The target was an isochorismatase-like domain-containing protein from Lactococcus.

Target sequence: MTKALLVIDLQNGVGPLFEFEKIIQNINQRICEFREKAEPIIFIQHQSVGLAEGSEPWQFVSELAIKPDDIVIAKTQGNAFYKTELKQTLDNLGIDALEICGAQTEYCVDATVKAAYYAGYQISVTPNAFSTVDTQEFPASKINKFYWGMWSWLSESSPLV

Starting minibinder sequence: GRRRFREFRREMREAFGDRHPQFAEAFERFEEALERGEDRREALERFIREFDRAMLYAYDNYDLDAEEMKYLYKFNLEFSELMMEFEEEIDQ

Predicted complex (target, then binder):
């Protein structure tokens, strides 16, 4: 089993993320662990009207333990597989399992987790390494809790067998 | 496509319709938006957000037992598959 870490959309314009300091510390720790084992890490960078390529909001947060030669894949939709190089990159690296972290919980993270599941990857989400913003209807903590339950159930069910 | 979408909508109505009308309302608004000729990507993105809100509302406001939660998760997963199919159709 060959595993990669997928780090989604940790960019200046994505937030303010609930418990950002905790999340980024956990993500950076996991990045360090993957590097120590020489396991692949792929960073996803979202582009949209509010996250225009080259703009300050589009740039990765300064706290992120990314290096200049790391793999970065740009996307324009929530699902990181949709019309991107992600599938090809994973195939070239021989990946059959993905660990996923980042933001936002109910949008890009969830969309990418489910796309990976349907593509046949063994999936997991890094504990305490994902978040979103508070909304008028729901605090981010409730959103995070619901989706953690969802992804835990999904990973226990095994990829499409 | 459209046949699978109608079947999914029927399943959701049978499972939650009388108890949790927010799902039915989200489906209705999406179909109305398409019928009015709204931009298909904008309509799809709004539908997804409304469906997710309905999911969270059910989670937060109905004391769902473990079996009911698994059913809700199953519908959310199936919804995501359908939305990926719609997205492919829009961009063709």
């Amino acid at each position: 089993m060959t595993k990669a870490l997928l780090v989604i959309d940790l960019q200046n314009g994505v937030g303010p993320l609930f418990e950002f300091e905790k999340i980024i510390q956990n993500i950076n720790q996991r990045i360090c662990e993957f590097r120590e084992k020489a396991e692949p890490i792929i960073f996803i960078q979202h582009q949209s009207v509010g996250l225009a390529e080259g703009s300050e909001p589009w740039q990765f947060v300064s706290e992120l333990a990314i290096k200049p030669d790391d793999i970065v894949i740009a996307k324009t939709q929530g699902n990181a597989f949709y019309k991107t190089e992600l599938k090809q990159t994973l195939d070239n690296l021989g990946i059959d399992a993905l660990e996923i972290c980042g933001a936002q919980t109910e949008y890009c993270v969830d969309a990418t987790v489910k796309a990976a599941y349907y593509a046949g990857y063994q999936i997991s989400v890094t504990p305490n390494a994902f978040s979103t913003v508070d909304t008028q209807e729901f605090p981010a903590s409730k959103i995070n809790k619901f989706y953690w339950g969802m992804w835990s159930w999904l990973s226990e069910s095994s990829p499409l067998v | 496509g459209r046949r699978r979408f109608r079947e999914f909508r029927r399943e959701m109505r049978e499972a939650f319709g009388d108890r949790h009308p927010q799902f039915a309302e989200a489906f209705e608004r999406f179909e109305e938006a398409l019928e009015r000729g709204e931009d298909r990507r904008e309509a799809l993105e709004r539908f997804i957000r409304e469906f997710d809100r309905a999911m969270l509302y059910a989670y937060d406001n109905y004391d769902l037992d473990a079996e009911e939660m698994k059913y809700l998760y199953k519908f959310n997963l199936e919804f995501s598959e359908l939305m990926m199919e719609f997205e492919e159709e829009i961009d063709q």

All structures and outcomes described here were computed, and none was measured experimentally.

## Round 1

The first variant was p.Arg49Ser + p.Leu77Phe. Binder Arg49, in helix 3, grazed target Tyr107, while Leu77, in helix 4, lay against target Lys114, Tyr117, Tyr118, Met150, Trp153 and Leu154. Compared with the incumbent, initially the starting design, the pair was predicted to reduce affinity. Ser49 made no lasting contact, and Phe77 lost the Tyr118 packing but kept a backbone hydrogen bond to it. The ring may have fitted poorly, although either replacement could have been responsible.

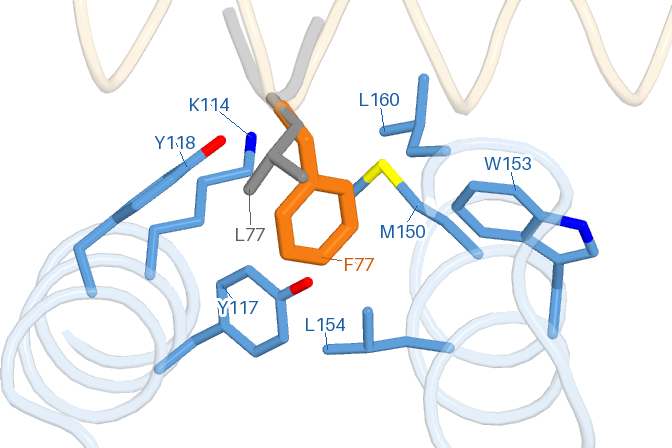
Binder p.Leu77Phe near target Tyr118, Met150 and Trp153, with the old side chain gray, the new one orange and target residues blue. In every panel, a dashed line is a polar contact in that particular model; only those that persist from model to model count as bonds in the text.

## Round 2

In helix 4, p.Tyr73Val replaced a ring resting on target Phe146, Gly149, Met150 and Trp153. Predicted target engagement fell sharply. No reliable bound arrangement emerged, possibly because valine was too short to cover this hydrophobic surface.

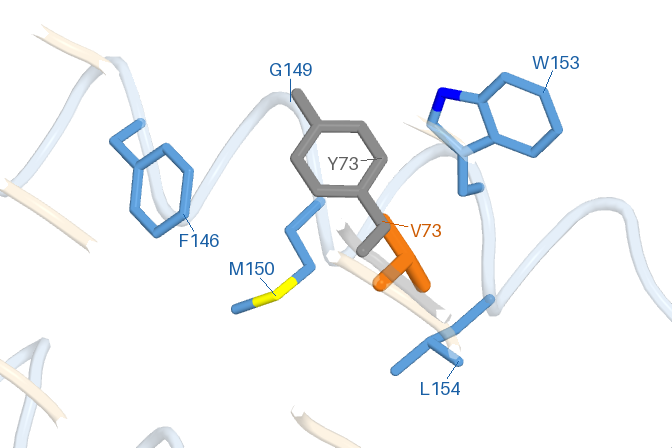
Binder p.Tyr73Val with target Phe146, Gly149, Met150 and Trp153.

## Round 3

The pair p.Glu78Leu + p.Glu87Lys removed two helix 4 acids, which respectively brushed target Tyr118 and leaned on target Tyr82. Modelling suggested that it severely hindered recognition. Leu78 found no stable partner, while Lys87 hydrogen-bonded to target Gln77 and binder Arg41 lost its own bond there. A positive charge near target Lys83 may have been unfavorable.

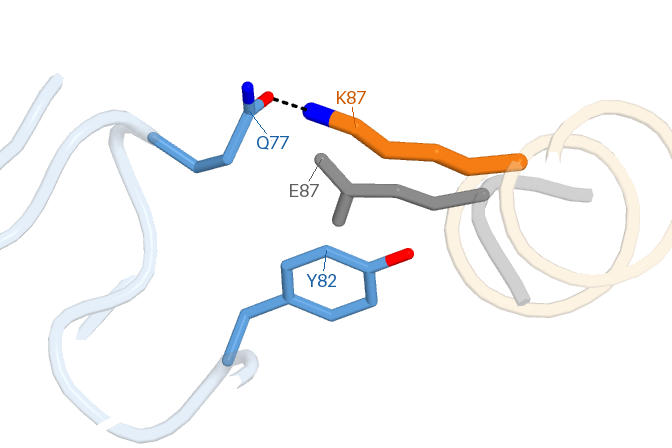
Binder p.Glu87Lys with target Gln77 and Tyr82.

## Round 4

With p.Glu87Ile alone at the position adjoining target Tyr82, computed binding held steady. Isoleucine preserved that packing, although polar bonds from binder Ser80 to target Lys114 and binder Asp91 to target Lys83 disappeared. The negative charge at position 87 thus seemed dispensable.

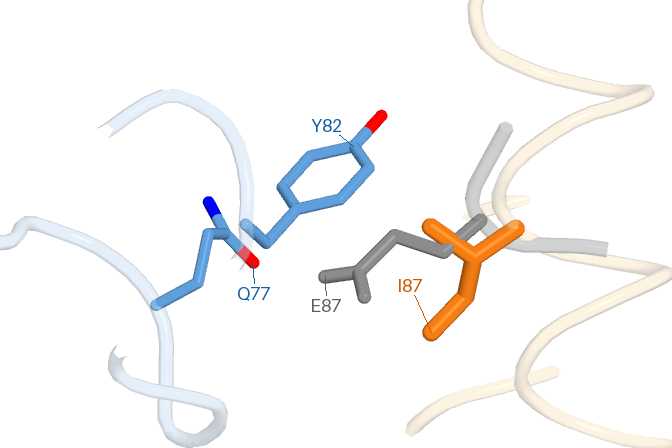
Binder p.Glu87Ile with target Gln77 and Tyr82.

## Round 5

The replacement p.Tyr59Ala removed a helix 3 ring lying against target Phe146. The variant was predicted to bind about as strongly as the incumbent. Alanine still reached Phe146, which several other binder residues also covered, probably making the ring redundant.

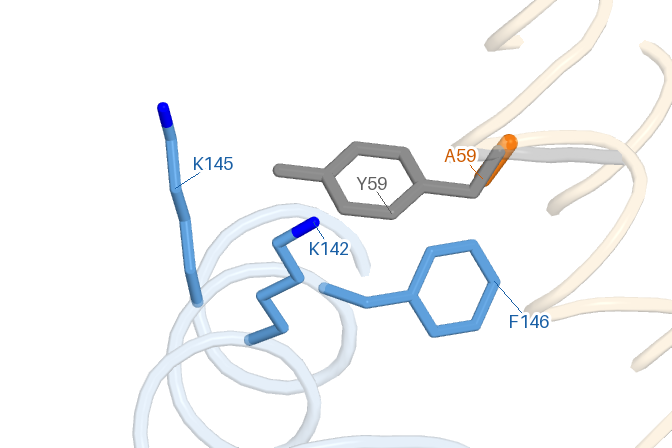
Binder p.Tyr59Ala with target Lys142, Lys145 and Phe146.

## Round 6

The variant p.Arg53Lys + p.Leu77Ile altered helix 3's salt bridge to target Glu137 and the leucine between target Tyr118 and Trp153. In a word, the prediction was worse. Lys53 kept the bridge, but Ile77 no longer packed against target Lys114 or Tyr117. Isoleucine's branching near the backbone may have suited the site poorly, though its effect was not isolated.

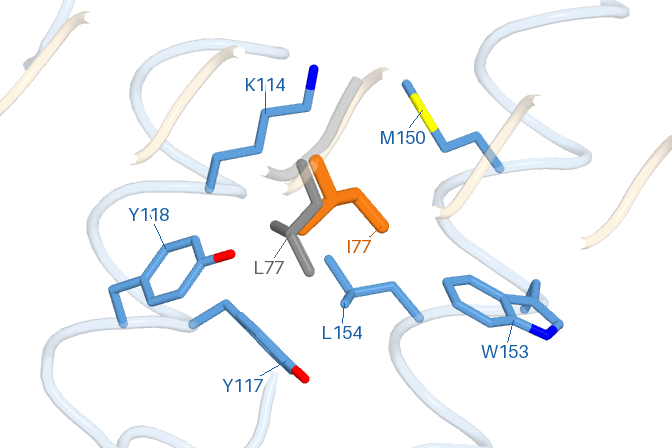
Binder p.Leu77Ile with target Lys114, Tyr117, Tyr118 and Trp153.

## Round 7

In p.Asp52Thr + p.Leu77Ser, the same leucine changed alongside a helix 3 aspartate that skimmed target Glu106 and Tyr147. The pair was predicted to roughly preserve affinity. Thr52 settled against target Glu106 and Tyr107, while Ser77 exchanged hydrophobic packing for an additional hydrogen bond to target Tyr118. Gains and losses may have cancelled.

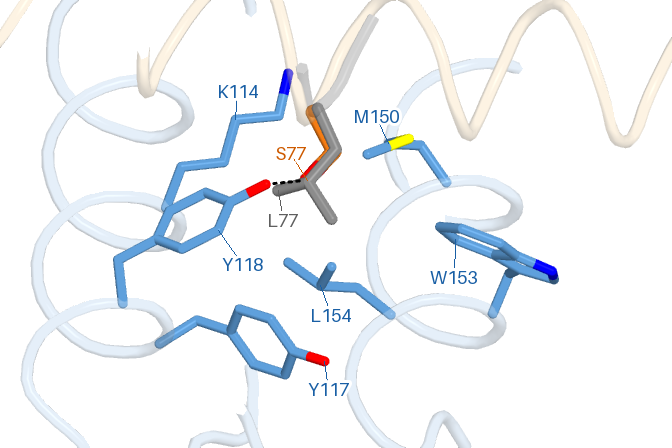
Binder p.Leu77Ser with target Tyr118, Met150 and Trp153.

## Round 8

The pair p.Arg41Tyr + p.Glu78Ser replaced helix 3's hydrogen-bond donor to target Gln77 and the glutamate bordering target Tyr118. Modelled engagement dropped far below the incumbent's. Tyr41 lay against target Gln77 and Tyr82 without that bond, and Ser78 had no persistent contact. Binder Ser80 lost its bond to target Lys114, and binder Asp52 approached target Asp110, plausibly adding repulsion.

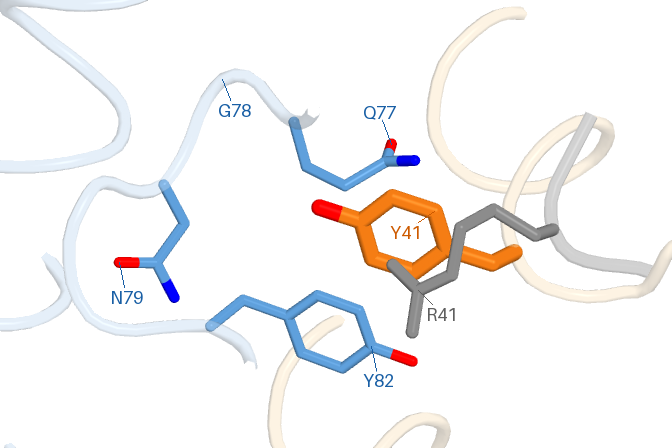
Binder p.Arg41Tyr with target Gln77 and Tyr82, the old binder superimposed on the new pose.

## Round 9

The replacement p.Arg53His revisited the salt bridge to target Glu137. Modelling suggested little effect on recognition. Histidine hydrogen-bonded to Glu137 and packed against both it and target Phe138, apparently compensating for the lost bridge.

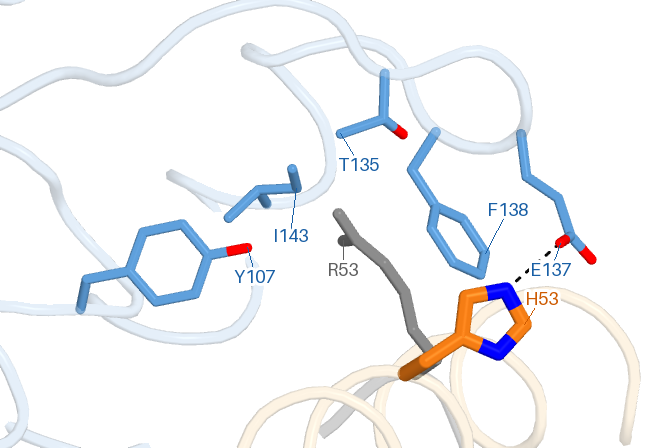
Binder p.Arg53His with target Glu137 and Phe138.

## Round 10

In helix 3, p.Asp52Trp + p.Leu56Val changed the aspartate near target Glu106 and a leucine contacting target Phe138, Ile143 and Phe146. Much looser binding was predicted. Trp52 spread across target Glu106, Phe138, Ile143 and Tyr147, but Val56 retained only Phe138, and binder Met69 left Phe146. Crowding by tryptophan, the shortening of leucine, or both may have disturbed the fit.

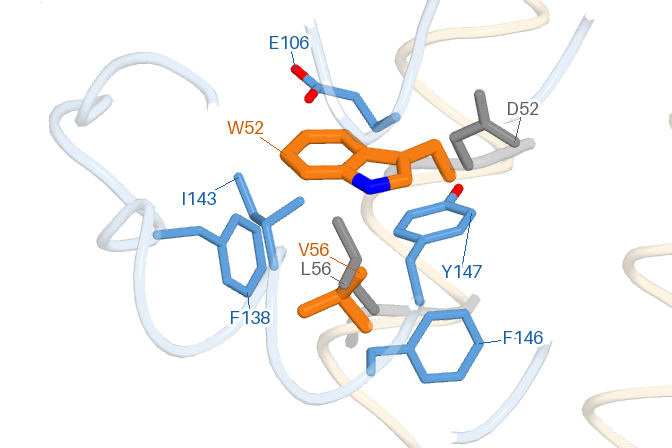
Binder p.Asp52Trp + p.Leu56Val with target Glu106, Phe138, Ile143 and Phe146.

## Round 11

The variant p.Asp60Arg + p.Glu87Lys reversed two charges, one in helix 3 paired with target Lys142 and the other beside target Tyr82. It was expected to bind far less strongly than the incumbent. Arg60 turned to target Phe138 and the backbone of Glu137, while Lys87 scarcely reached Tyr82. The broken salt bridge was a plausible cause, but Lys87 had also accompanied the large decline in round 3.

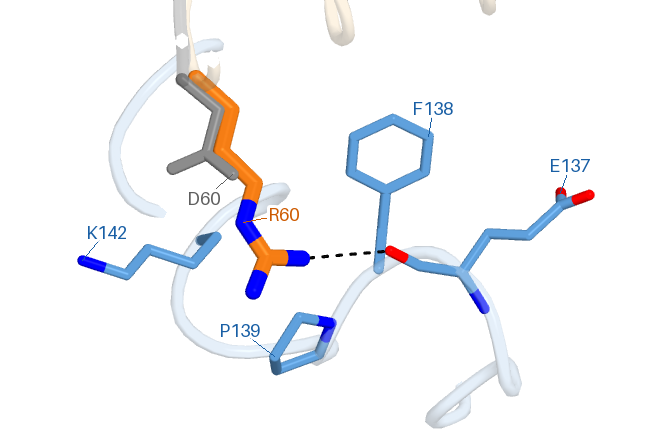
Binder p.Asp60Arg with target Glu137, Phe138 and Lys142.

## Round 12

The single replacement p.Asp52Val changed the acid at the fringe of target Glu106 and Tyr147. The predicted verdict was better, and this variant became the incumbent. Valine packed against target Glu106 and Tyr107, and binder Met55 gained contact with Tyr147. A compact nonpolar group probably supplied packing while removing a negative charge from acidic surroundings.

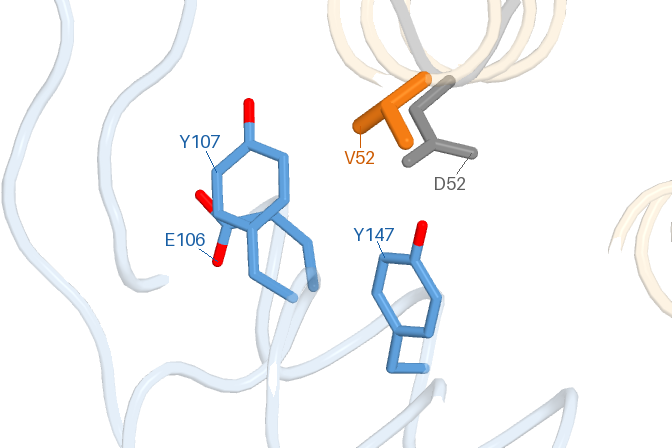
Binder p.Asp52Val with target Glu106, Tyr107 and Tyr147.

## Round 13

In the new incumbent, binder Arg49 rested on target Tyr107. The replacement p.Arg49Lys was predicted to leave affinity essentially unchanged. Lysine kept the contact, suggesting that either long, basic side chain sufficed.

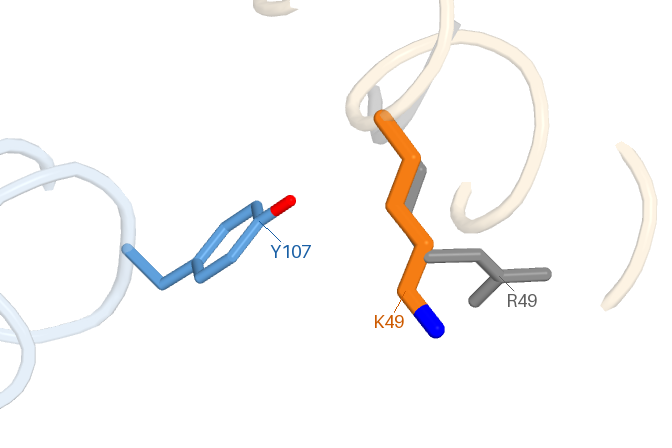
Binder p.Arg49Lys with target Tyr107.

## Round 14

The pair p.Val52Asp + p.Leu77Ile replaced the valine against target Glu106 and Tyr107 and the leucine reaching target Lys114 and Tyr117. Computed engagement declined. Asp52 made only glancing contacts, Ile77 again missed Lys114 and Tyr117, and binder Arg41 and Arg49 lost their partners. Undoing round 12 probably contributed, leaving isoleucine's share uncertain.

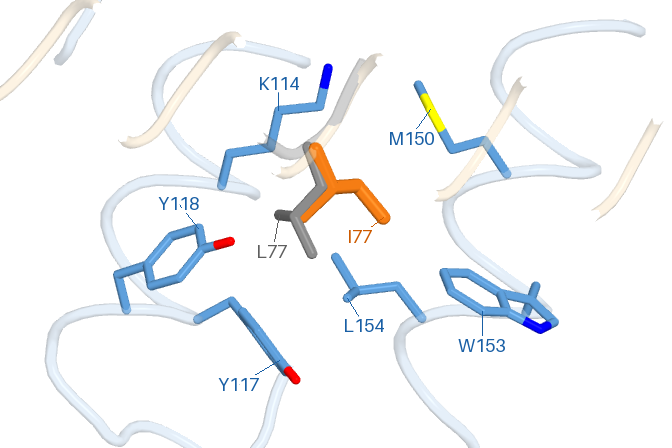
Binder p.Leu77Ile with target Lys114, Tyr117, Tyr118 and Met150.

## Round 15

In helix 4, p.Met84His replaced a side chain nestled against target Ala115 and Tyr118. Modelling indicated poorer recognition. Histidine abandoned both for target Tyr82, suggesting that flexible, nonpolar methionine fitted there better than a polar ring.

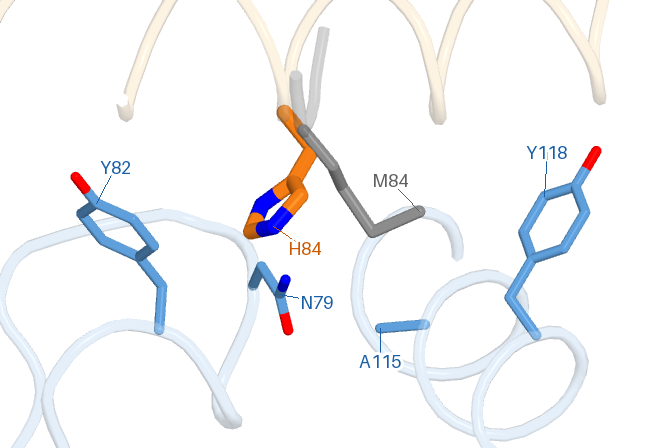
Binder p.Met84His with target Tyr82, Ala115 and Tyr118.

## Round 16

The variant p.Tyr57Phe + p.Ser80Asn altered a helix 3 ring grazing target Phe138 and a helix 4 serine against target Lys114. Binding was predicted to loosen. Both contacts persisted, but binder Met84 lost target Tyr118. The larger asparagine may have displaced Met84, one helical turn away, although the contacts did not establish this.

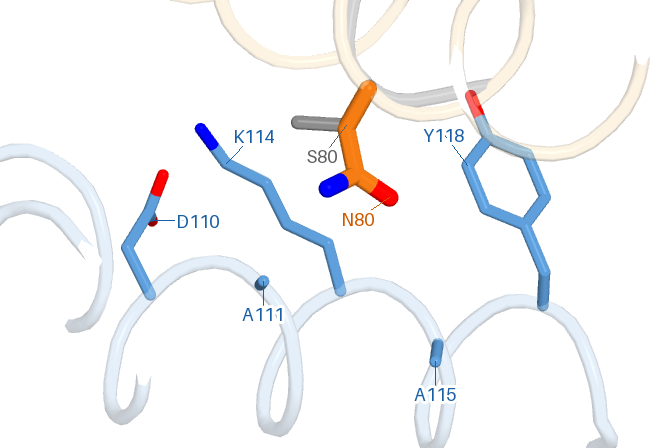
Binder p.Ser80Asn with target Lys114, Ala115 and Tyr118.

## Round 17

The pair p.Arg53Lys + p.Tyr73Lys changed the partner of target Glu137 and the ring spanning target Phe146, Gly149, Met150 and Trp153. The variant was computed to bind less strongly than the incumbent. Lys53 formed no salt bridge, and Lys73 retained only Met150 and Trp153. Either loss could have mattered, the latter consistent with a need for a broad ring.

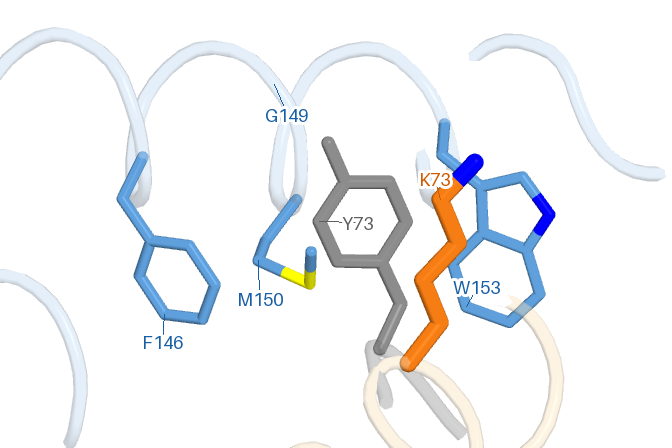
Binder p.Tyr73Lys with target Phe146, Gly149, Met150 and Trp153.

## Round 18

In p.Tyr73Phe + p.Asn76Ser, that ring changed together with a helix 4 asparagine that hydrogen-bonded to target Lys114 and touched Met150. The prediction was better, and the pair was carried forward. Both new residues kept their predecessors' contacts, while binder Tyr59 gained target Lys142 and binder Met55 lost target Tyr147. These shifts did not clearly explain the gain, and neither replacement could be credited alone.

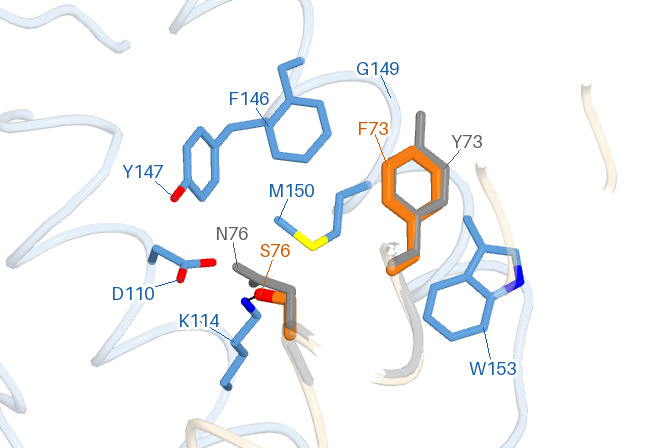
Binder p.Tyr73Phe + p.Asn76Ser with target Lys114, Phe146, Met150 and Trp153.

## The final design and the target's preferences

The best design carried p.Asp52Val + p.Tyr73Phe + p.Asn76Ser. It was predicted to bind better than the starting design, with a confidently modelled interface.

Final sequence: GRRRFREFRREMREAFGDRHPQFAEAFERFEEALERGEDRREALERFIREFVRAMLYAYDNYDLDAEEMKYLFKFSLEFSELMMEFEEEIDQ

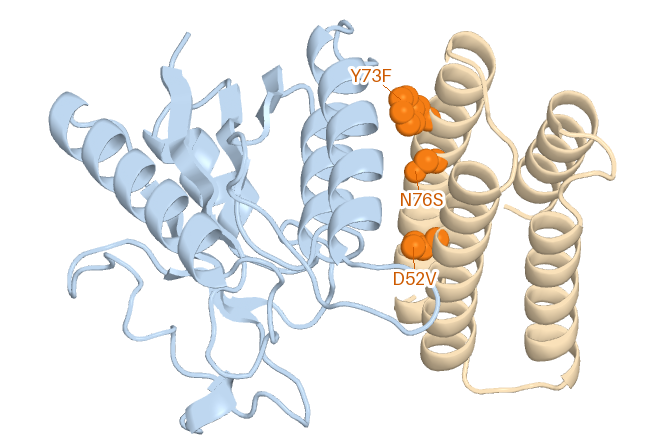
The final complex, with the target pale blue, the binder pale orange and side chains differing from the start as orange spheres.

The predictions favored a hydrophobic center formed by binder helices 3 and 4: an aromatic ring at position 73 over target Phe146, Met150 and Trp153, methionine at 84 against target Ala115 and Tyr118, and a compact nonpolar residue at 52 beside target Glu106 and Tyr107. Paired replacements more tentatively supported leucine at 56 and 77, although serine at 77 was tolerated alongside Thr52.

Around this center, the favored design kept serines at 76 and 80 beside target Lys114, Arg41 bonded to target Gln77, and Arg53, Asp60 and Asp91 paired with target Glu137, Lys142 and Lys83, respectively. The binder tolerated Lys49, His53, Ala59 and Ile87 individually.

The clearest choices to avoid were valine at binder position 73, histidine at 84 and aspartate at 52. Tryptophan at 52, lysine at 53, phenylalanine or isoleucine at 77, positive charges at 60 or 87, and loss of Glu78 were also disfavored, though only ever in combination with another replacement.